# Recognizing a strand edge: a minibinder against an S24/S26 peptidase domain

An exposed protein strand offers backbone hydrogen bonds, but water can supply those too. A binder must also fit the surrounding side chains, covering nonpolar surface without leaving charged groups buried and unpaired. This was the problem posed by a peptidase S24/S26A/S26B/S26C domain-containing protein from Hyphomicrobiales, whose site mixed aromatic, aliphatic, acidic and basic residues.

Target sequence: MLSRWLQEALEASGVSQSELSRRLTEALGRSIDRAAVNKMAKGTRAIAGDELIAIQTITGMEAPSEIQVPLKGRVGAGQQVEAIDNGDIDTVPAPRDSKPGTVAVEVSGTSMFPALEDGYLLYYSKQLPPAEMVNRRAVVQLADGRIFVKIVRPGSSPDVWTLQSVNALFEDMNDQIVEWAAPIDWIRPR

Starting minibinder, 87 residues: SKEEKEFKKEIKKIIFKIVLFNHKVNVDLLEKVLKILNIKQIKIFFEEFEKRMEKLMKEDPEEKKSLENLLLFFRIQTEERIAELKQ

This is the structural model for those sequences.
């Protein structure tokens, strides 16, 4: 996990293993030679916590870390999100830098195929008026409580909205009354 | 060219921020980046993203299907933006 991150961080930043060795040695006050850096990148040497923090600073690339956010349920072509109320709220991993209030929903069905497949997790944090989401893919709640993932388009009047699927096999949902629309912050493929 | 080479370097950093190593995708950042690029730059962006995905598929064959779907997602987003710019 961290070894792949290290390889990509060095590639993206342009920092060589030799330069990382030098700068880690300076930052930590102990010798970390190029062979140790190479073993970190190959995954045969663990990366210590202080080494990880220094590498993030040197490369400008944040290492992945995760928090737990609520999983609200499944969404699909017309299915309402079901609340989970069993005393142990289901959670899923999300990136540490997720916005406050982030929740996830799981894609059900094929209405968003090929872009969003069954089992994908969609993370959102902010419920907005649909006017702010025009021409954007969003998690939307209709006035009747049903929740979808659609592209928000203007309707025939200012108070209604056309909801488009990216999957051409699904017809547009014209002139819907939308309670809120949420921009998708993150996607986790299956 | 020097200008294209520098752009590729910056794009590699941005792609890493968009797609974390555990395959989570920052859609907000992707949309913001696509809004500021011209058509030539979008094509370069997708080419670099494609290279990254092919590397990951080779290194993690068990994740190949998920990464192929992610590549398709990015292709659709870039093609939609290019179509918008041609209008």
């Amino acid at each position: 996990m961290l070894s792949r991150w290290l390889q990509e961080a060095l590639e993206a930043s342009g920092v060589s293993q030799s330069e990382l060795s030098r700068r880690l040695t300076e930052a930590l006050g102990r010798s970390i030679d190029r062979a140790a850096v190479n073993k970190m990148a190959k995954g045969t040497r663990a990366i210590a916590g202080d080494e990880l923090i220094a590498i993030q600073t040197i490369t400008g690339m944040e290492a992945p870390s995760e928090i737990q956010v609520p999983l609200k349920g499944r969404v699909g072509a017309g299915q309402q999100v079901e609340a989970i109320d069993n005393g142990d709220i289901d959670t899923v991993p999300a990136p540490r830098d997720s916005k406050p209030g982030t929740v996830a929903v799981e894609v059900s069905g094929t209405s968003m195929f090929p872009a969003l497949e069954d089992g994908y997790l969609l993370y959102y944090s902010k419920q907005l008026p649909p006017a702010e989401m025009v021409n954007r893919r969003a998690v939307v709640q209709l006035a009747d409580g049903r929740i979808f993932v659609k592209i928000v388009r203007p309707g025939s009047s200012p108070d209604v909205w056309t909801l488009q699927s990216v999957n051409a096999l699904f017809e547009d949902m014209n002139d819907q009354i939308v309670e809120w629309a949420a921009p998708i912050d993150w996607i986790r493929p299956r | 060219s020097k200008e294209e080479k520098e752009f590729k370097k910056e794009i590699k950093k941005i792609i890493f921020k968009i797609v974390l190593f555990n395959h989570k995708v920052n859609v907000d950042l992707l949309e913001k980046v696509l809004k500021i690029l011209n058509i030539k730059q979008i094509k370069i962006f997708f080419e670099e993203f494609e290279k990254r995905m092919e590397k990951l598929m080779k290194e993690d064959p068990e994740e190949k299907k998920s990464l192929e779907n992610l590549l398709l997602f990015f292709r659709i987003q870039t093609e939609e933006r290019i179509a918008e710019l041609k209008q």

In the starting design, binder Val25 and Val27 made backbone hydrogen bonds with target Ile187 and Asp185, while binder helices 1 and 4 met other parts of the surface. All structures and binding outcomes described here were computed predictions, and none was measured experimentally. Each mutant was made from the running best and compared with it.

## Asn26Leu

Binder Asn26, in the loop before helix 2, lay against target Trp186. Its replacement by leucine was predicted to be harmful and was dropped. The mutant could not be placed reliably on the target, so its contacts offered no explanation.

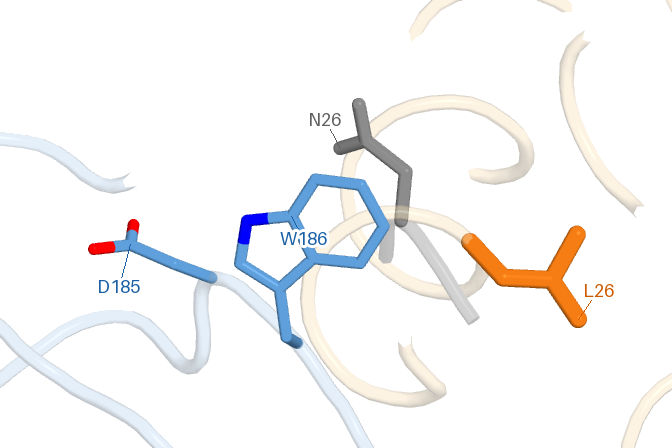
Asn26Leu laid onto the earlier design's pose near target Asp185 and Trp186, with the old side chain gray, the new one orange and target residues blue. Each close-up shows one of several predicted models, with close polar atoms joined by dashes; the description keeps to bonds found in a majority of the models.

## Lys17Gln

Lys17, on binder helix 1, only grazed target Gly60 and Met61. With glutamine there, the mutant ranked about the same, and lysine stayed. The charge may have mattered little, although the mutant's binding geometry was too uncertain to confirm this.

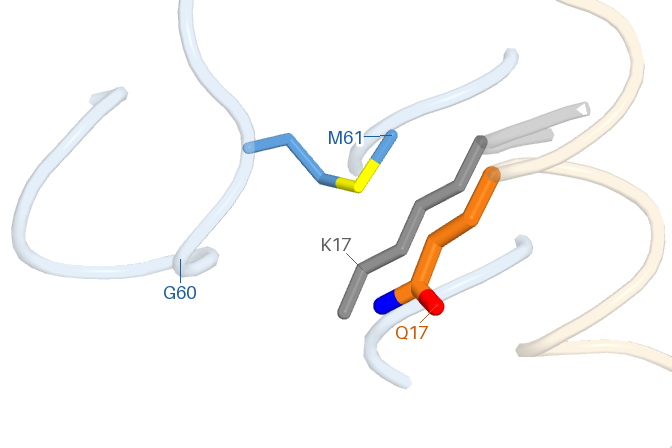
Lys17Gln beside target Gly60 and Met61.

## Leu20Val

The binder's loop residue Leu20 rested on target Pro95 and Trp186. Shortening it to valine was predicted to be harmless but brought no gain, so leucine remained. Valine reached only Trp186, suggesting that the proline contact from this position was dispensable.

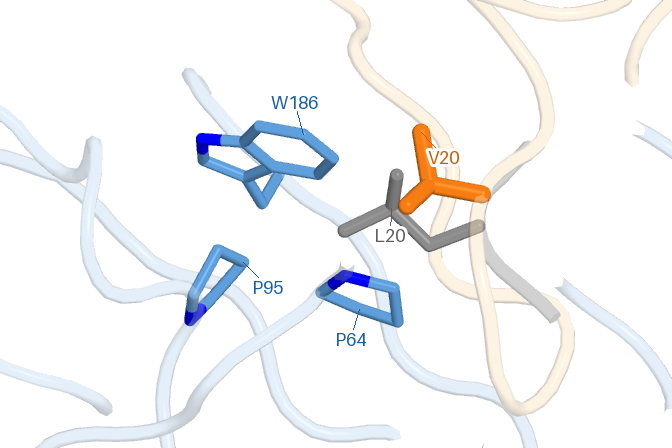
Leu20Val with target Pro64, Pro95 and Trp186.

## Lys24Tyr

Lys24, in the same binder loop, formed a salt bridge with target Glu66 and lay along Ala94, Pro95, Trp186 and Arg188, close to the arginine's positive charge. With tyrosine in its place, predicted affinity was far higher, and this mutant became the running best.

Tyrosine hydrogen-bonded to target Glu66, kept the other packing partners and added Tyr123. The likely advantage was a broad, neutral ring that could cover the proline and aromatic surfaces and still offer the glutamate a polar partner, without repelling Arg188. Elsewhere, binder Phe21 exchanged target Met1 and Trp5 for Ala63.

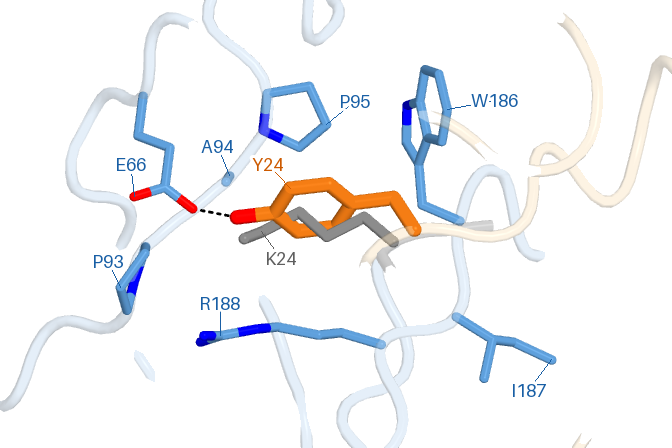
Lys24Tyr among target Glu66, Ala94, Pro95, Trp186 and Arg188.

## Phe21Ser, Glu31Trp and Ser66Leu

Serine replaced binder Phe21, a loop residue touching target Ala63 and Pro64. Tryptophan replaced Glu31 of helix 2, which paired with target Arg136, and leucine replaced Ser66 of helix 4, which hydrogen-bonded to the backbone of target Arg190. Predicted affinity was essentially unchanged, and none was retained.

Ser21 merely brushed target Glu8, while Trp31 lay against target Arg136 and Leu66 against target Pro189. New packing may have offset the losses, or these positions may have contributed little.

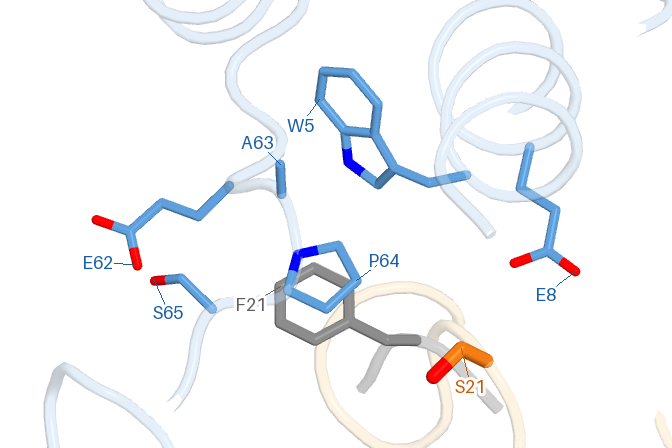
Phe21Ser near target Trp5, Glu8, Ala63 and Pro64.

## Phe16Tyr, Tyr24Asp and Val25Trp

Binder Phe16, which touched target Glu8, Ala12 and Met61 from helix 1, became tyrosine. Tyr24, seated among target Glu66, Pro95 and Trp186, became aspartate, and Val25, the backbone partner of target Ile187, became tryptophan. The mutant ranked far worse and was discarded.

No dependable bound structure emerged. Removing the ring at position 24 and putting a negative charge near target Glu66 was a plausible cause, but the other replacements could also have contributed.

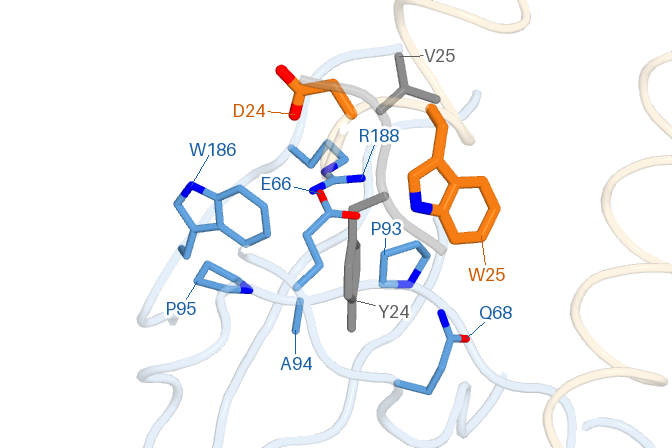
Tyr24Asp and Val25Trp with target Glu66, Pro95, Trp186 and Arg188.

## Val25Leu

Binder Val25 engaged target Ile187 through backbone hydrogen bonding alone. Leucine at this loop position was predicted to boost binding and was carried forward.

It preserved the backbone pairing and added side-chain contact with the same isoleucine, so its longer reach probably supplied useful nonpolar cover at the strand edge. Binder His23 also came against target Arg188, and binder Asp28 gained a salt bridge with target Lys99, so part of the benefit may have been indirect.

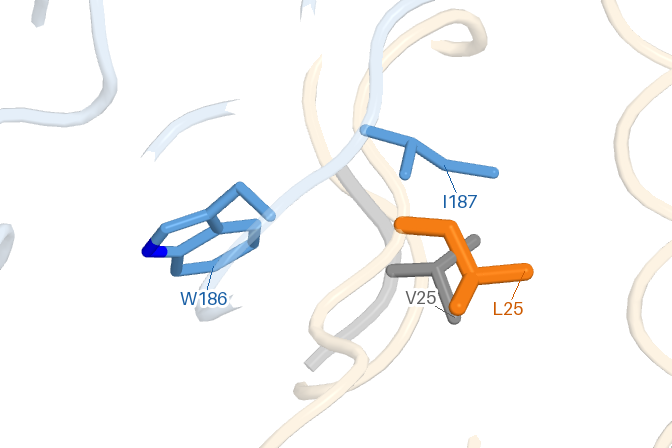
Val25Leu beside target Trp186 and Ile187.

## Ile18Ser, Phe21Gly and Asn69Lys

Ile18 of binder helix 1, in faint contact with target Trp186, became serine. The loop's Phe21, by then against target Pro64, Ser65 and Glu66, became glycine. Asn69 of helix 4, touching target Tyr120 and Pro189, became lysine. Together they were predicted to be helpful, and all three entered the running best.

Lys69 kept the asparagine's packing partners and formed a salt bridge with target Glu117. Ser18 remained marginal, and Gly21 had no persistent contact. The new ion pair was an attractive explanation, but glycine might also have eased the loop's conformation, and no replacement was tested alone.

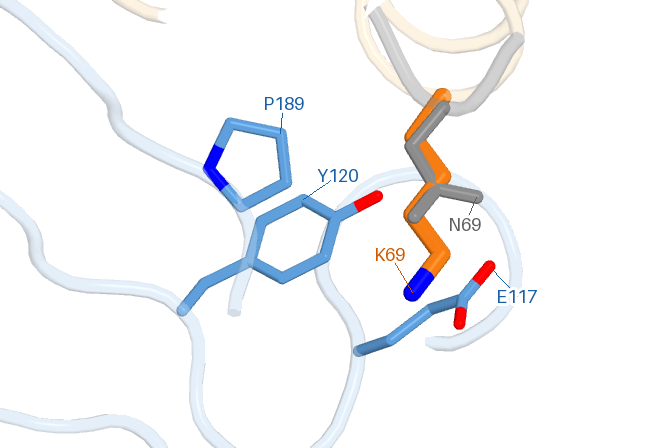
Asn69Lys with target Glu117, Tyr120 and Pro189.

## Asn26Phe, Ser66Thr and Lys69Ala

Phenylalanine replaced binder Asn26 beside target Trp186, and threonine replaced Ser66, which skimmed target Pro189. Alanine replaced Lys69, the partner of target Glu117, Tyr120 and Pro189. Predicted affinity was far lower, and the running best stood.

The mutant's placement was unreliable. Alanine could not have kept the salt bridge, and position 26 had already fared poorly with a hydrophobic residue, so either change or both may have been responsible.

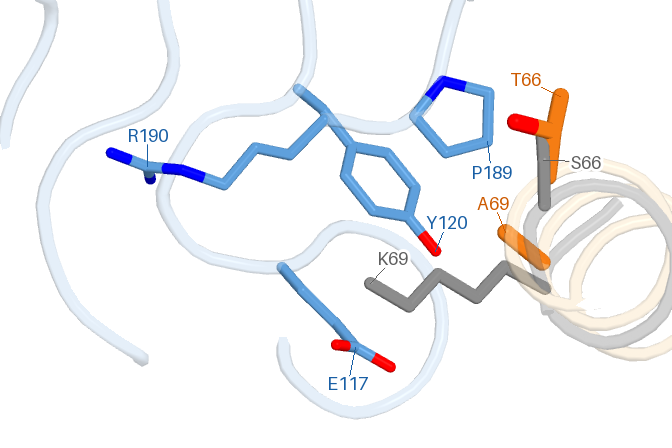
Lys69Ala and Ser66Thr laid onto the earlier design's pose near target Glu117, Tyr120, Pro189 and Arg190.

## Asp28Glu

Asp28 of binder helix 2 paired with target Lys99 and made a backbone hydrogen bond with target Asp185, despite their like charges. Lengthening it to glutamate left the ranking about level, and aspartate was kept. Glutamate preserved both interactions and the nearby like charge, which probably left the balance undisturbed.

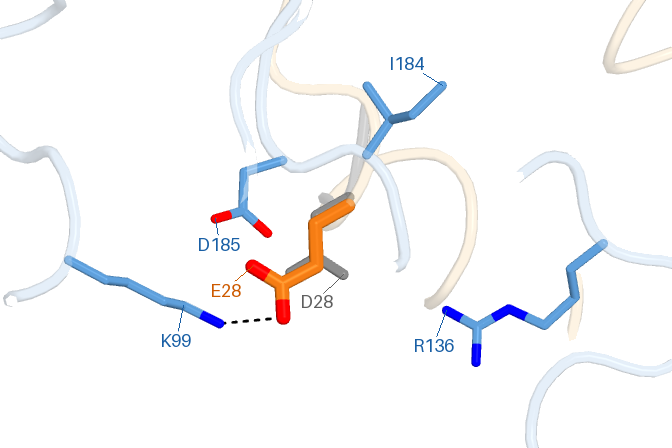
Asp28Glu among target Lys99, Arg136, Ile184 and Asp185.

## Tyr24Lys, Leu70Phe and Ile76Leu

Binder Tyr24, whose contacts now included a hydrogen bond to the backbone of target Pro93, reverted to lysine. On helix 4, phenylalanine replaced Leu70, which touched target Ile187 and Pro189, and leucine replaced Ile76, which touched target Pro114 and Ala115. The combination was predicted to diminish binding and was set aside.

Lys24 regained the salt bridge with target Glu66, but lost Pro93 and Ala94 and again brought positive charge near Arg188. Phe70 lost target Ile187, whereas Leu76 kept its neighbors. Given the earlier single replacement at position 24, losing tyrosine probably explained at least part of the decline.

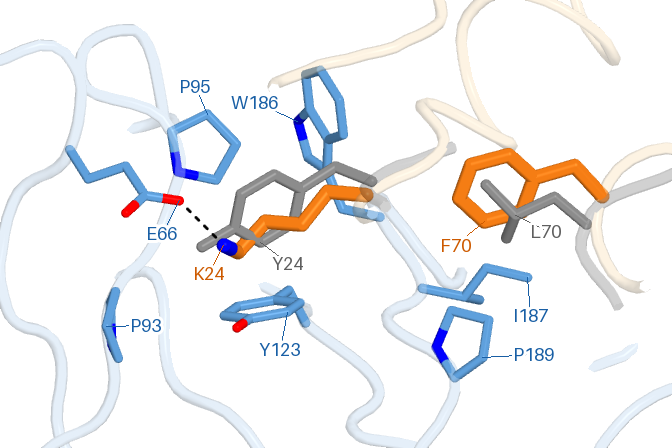
Tyr24Lys and Leu70Phe with target Glu66, Pro93, Pro95, Trp186, Ile187 and Pro189.

## Lys35Asp, Lys69Leu and Phe73Ile

Lys35 of binder helix 2, near the like charge of target Arg136, became aspartate. Lys69, paired with target Glu117, became leucine, and Phe73, covering target Ala115, Leu116 and Ile187 from helix 4, became isoleucine. This mutant ranked worse and was not retained.

Asp35 scarcely reached the arginine. Leu69 touched target Leu116 and Pro189 but could form no salt bridge, and Ile73 met target Phe113 and Leu116. Neither Ile73 nor binder Leu25 now packed against target Ile187. Lost ion pairing and poorer cover of that isoleucine may have outweighed any relief of repulsion.

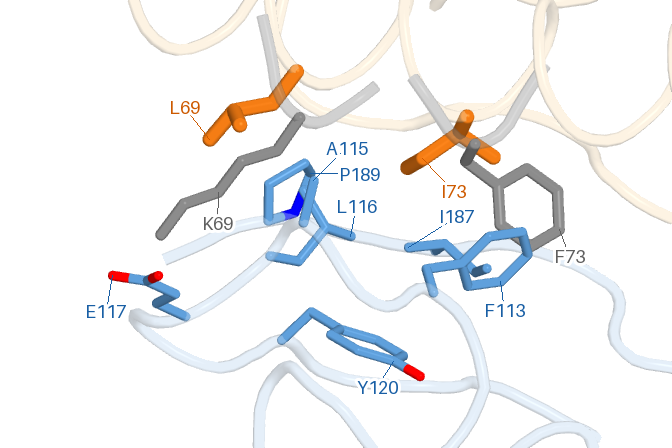
Phe73Ile and Lys69Leu near target Phe113, Leu116, Glu117, Ile187 and Pro189.

## His23Gln

The binder's loop residue His23 leaned on target Arg188. Glutamine was predicted to be harmless there, without earning a place in the running best. It made only glancing contacts with target Glu66 and Ile187 through Pro189, suggesting that the histidine's packing was not essential.

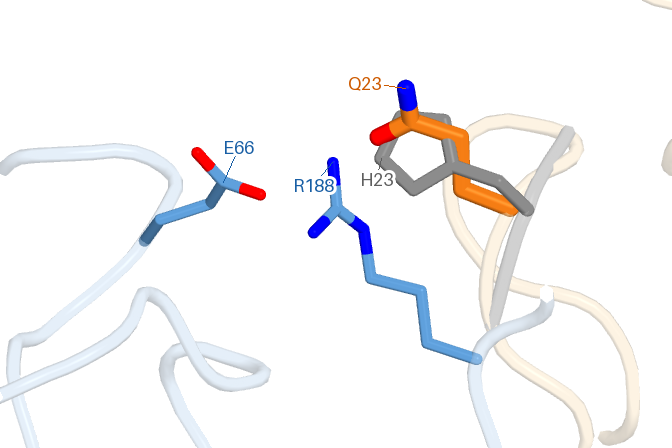
His23Gln beside target Glu66 and Arg188.

## Leu25Val, Glu63Asp and Lys69Asn

Binder Leu25, against target Ile187, and Lys69, paired with target Glu117, returned to valine and asparagine. Glu63, a binder loop residue with no lasting target contact, became aspartate. Predicted affinity was lower, so the running best was unchanged.

Asn69 hydrogen-bonded to target Tyr120 but lacked the salt bridge, and Asp63 stayed off the interface. Val25 kept the backbone bond and this time also packed against target Ile187, so that contact was not unique to leucine. The result was consistent with a preference for Leu25, Lys69 or both, without separating them.

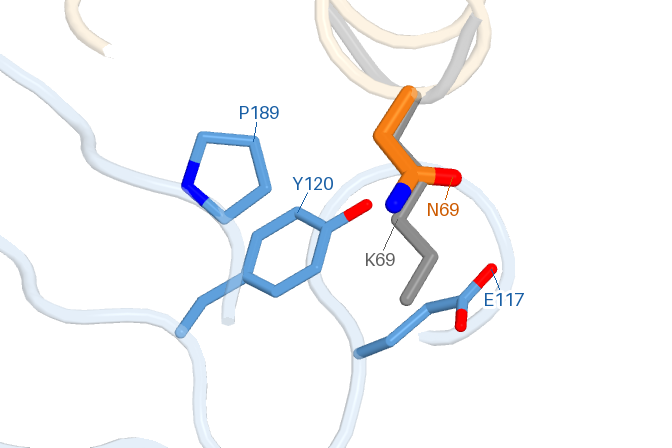
Lys69Asn with target Glu117, Tyr120 and Pro189.

## Ser66Arg

Ser66 of binder helix 4 made only slight contact with target Pro189. The arginine mutant ranked about the same and was not adopted. Arg66 lay against target Pro189 and Arg190 and hydrogen-bonded to their backbone, but it also approached target Arg188, where repulsion may have cancelled the gain.

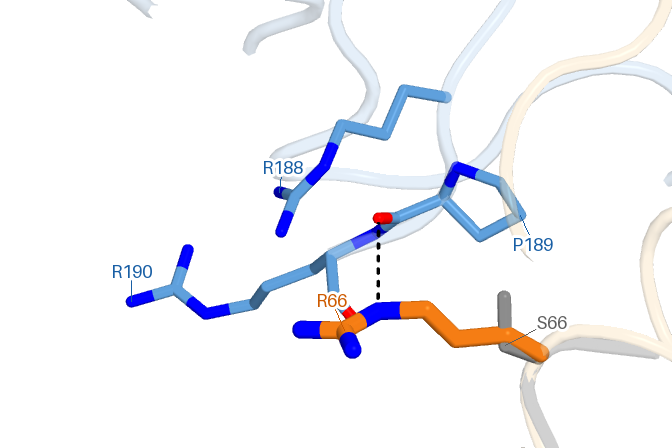
Ser66Arg near target Arg188, Pro189 and Arg190.

## Asn22Gly, Glu31Phe and Lys35Glu

Glycine replaced binder Asn22, a loop residue by then without a stable target partner. Phenylalanine replaced Glu31, which paired with target Arg136, and glutamate replaced Lys35 near that same arginine. The set was predicted to be neutral and was left behind.

Phe31 rested on the arginine, while Gly22 and Glu35 made no sustained contact. As with tryptophan earlier, an aromatic face at position 31 seemed able to stand in for the salt bridge.

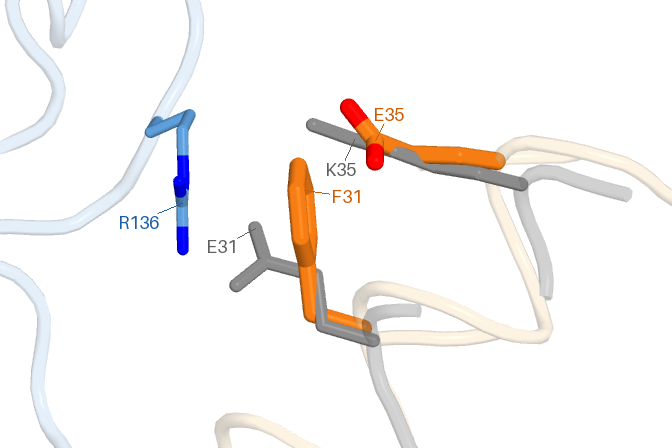
Glu31Phe and Lys35Glu with target Arg136.

## Ser66Thr

Binder Ser66, at the fringe of target Pro189, was replaced by threonine alone. Predicted affinity hardly moved, and serine stayed. Threonine made fuller contact with the proline, while binder Lys69 lost its salt bridge with target Glu117, a caution against crediting that ion pair too heavily. The result also made threonine an unlikely main cause of the earlier large decline alongside Asn26Phe and Lys69Ala.

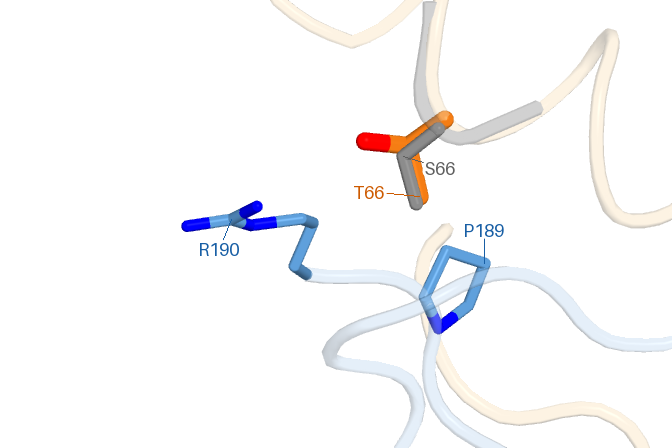
Ser66Thr beside target Pro189 and Arg190.

## The resulting design

The best design overall carried Ile18Ser, Phe21Gly, Lys24Tyr, Val25Leu and Asn69Lys. It ranked far better than the starting design, and its interface was predicted with confidence.

Final sequence: SKEEKEFKKEIKKIIFKSVLGNHYLNVDLLEKVLKILNIKQIKIFFEEFEKRMEKLMKEDPEEKKSLEKLLLFFRIQTEERIAELKQ

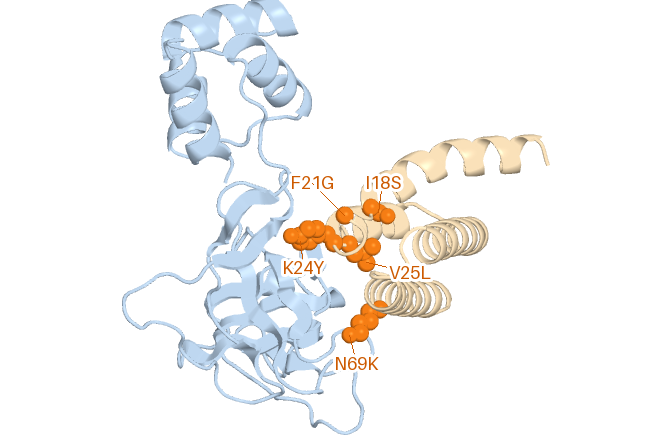
The whole final complex, with the target pale blue, the binder pale orange and side chains that differ from the start as orange spheres.

## What the target asked of a binder

The predictions favored a binder whose positions 25, 27 and 28 paired with the backbone of target Ile187 and Asp185, supported by well-fitted side chains. The clearest preference was for tyrosine at binder position 24, with its ring against target Pro95, Tyr123 and Trp186 and a hydrogen bond to Glu66. Leucine was preferred to valine at position 25, and asparagine to leucine at position 26.

On binder helix 4, the favored arrangement placed Leu70 and Phe73 over target Ile187, and Lys69 across target Tyr120 and Pro189 within reach of Glu117. That evidence was less direct, coming from combined replacements. Binder positions 20, 23, 28, 31 and 66 tolerated the alternatives tried in otherwise neutral mutants, and extra contacts at position 66 brought no predicted gain.

The predictions argued against a charged residue at position 24 or a large hydrophobic one at position 26, and against combinations that removed binder Lys69 or reduced the nonpolar cover of target Ile187.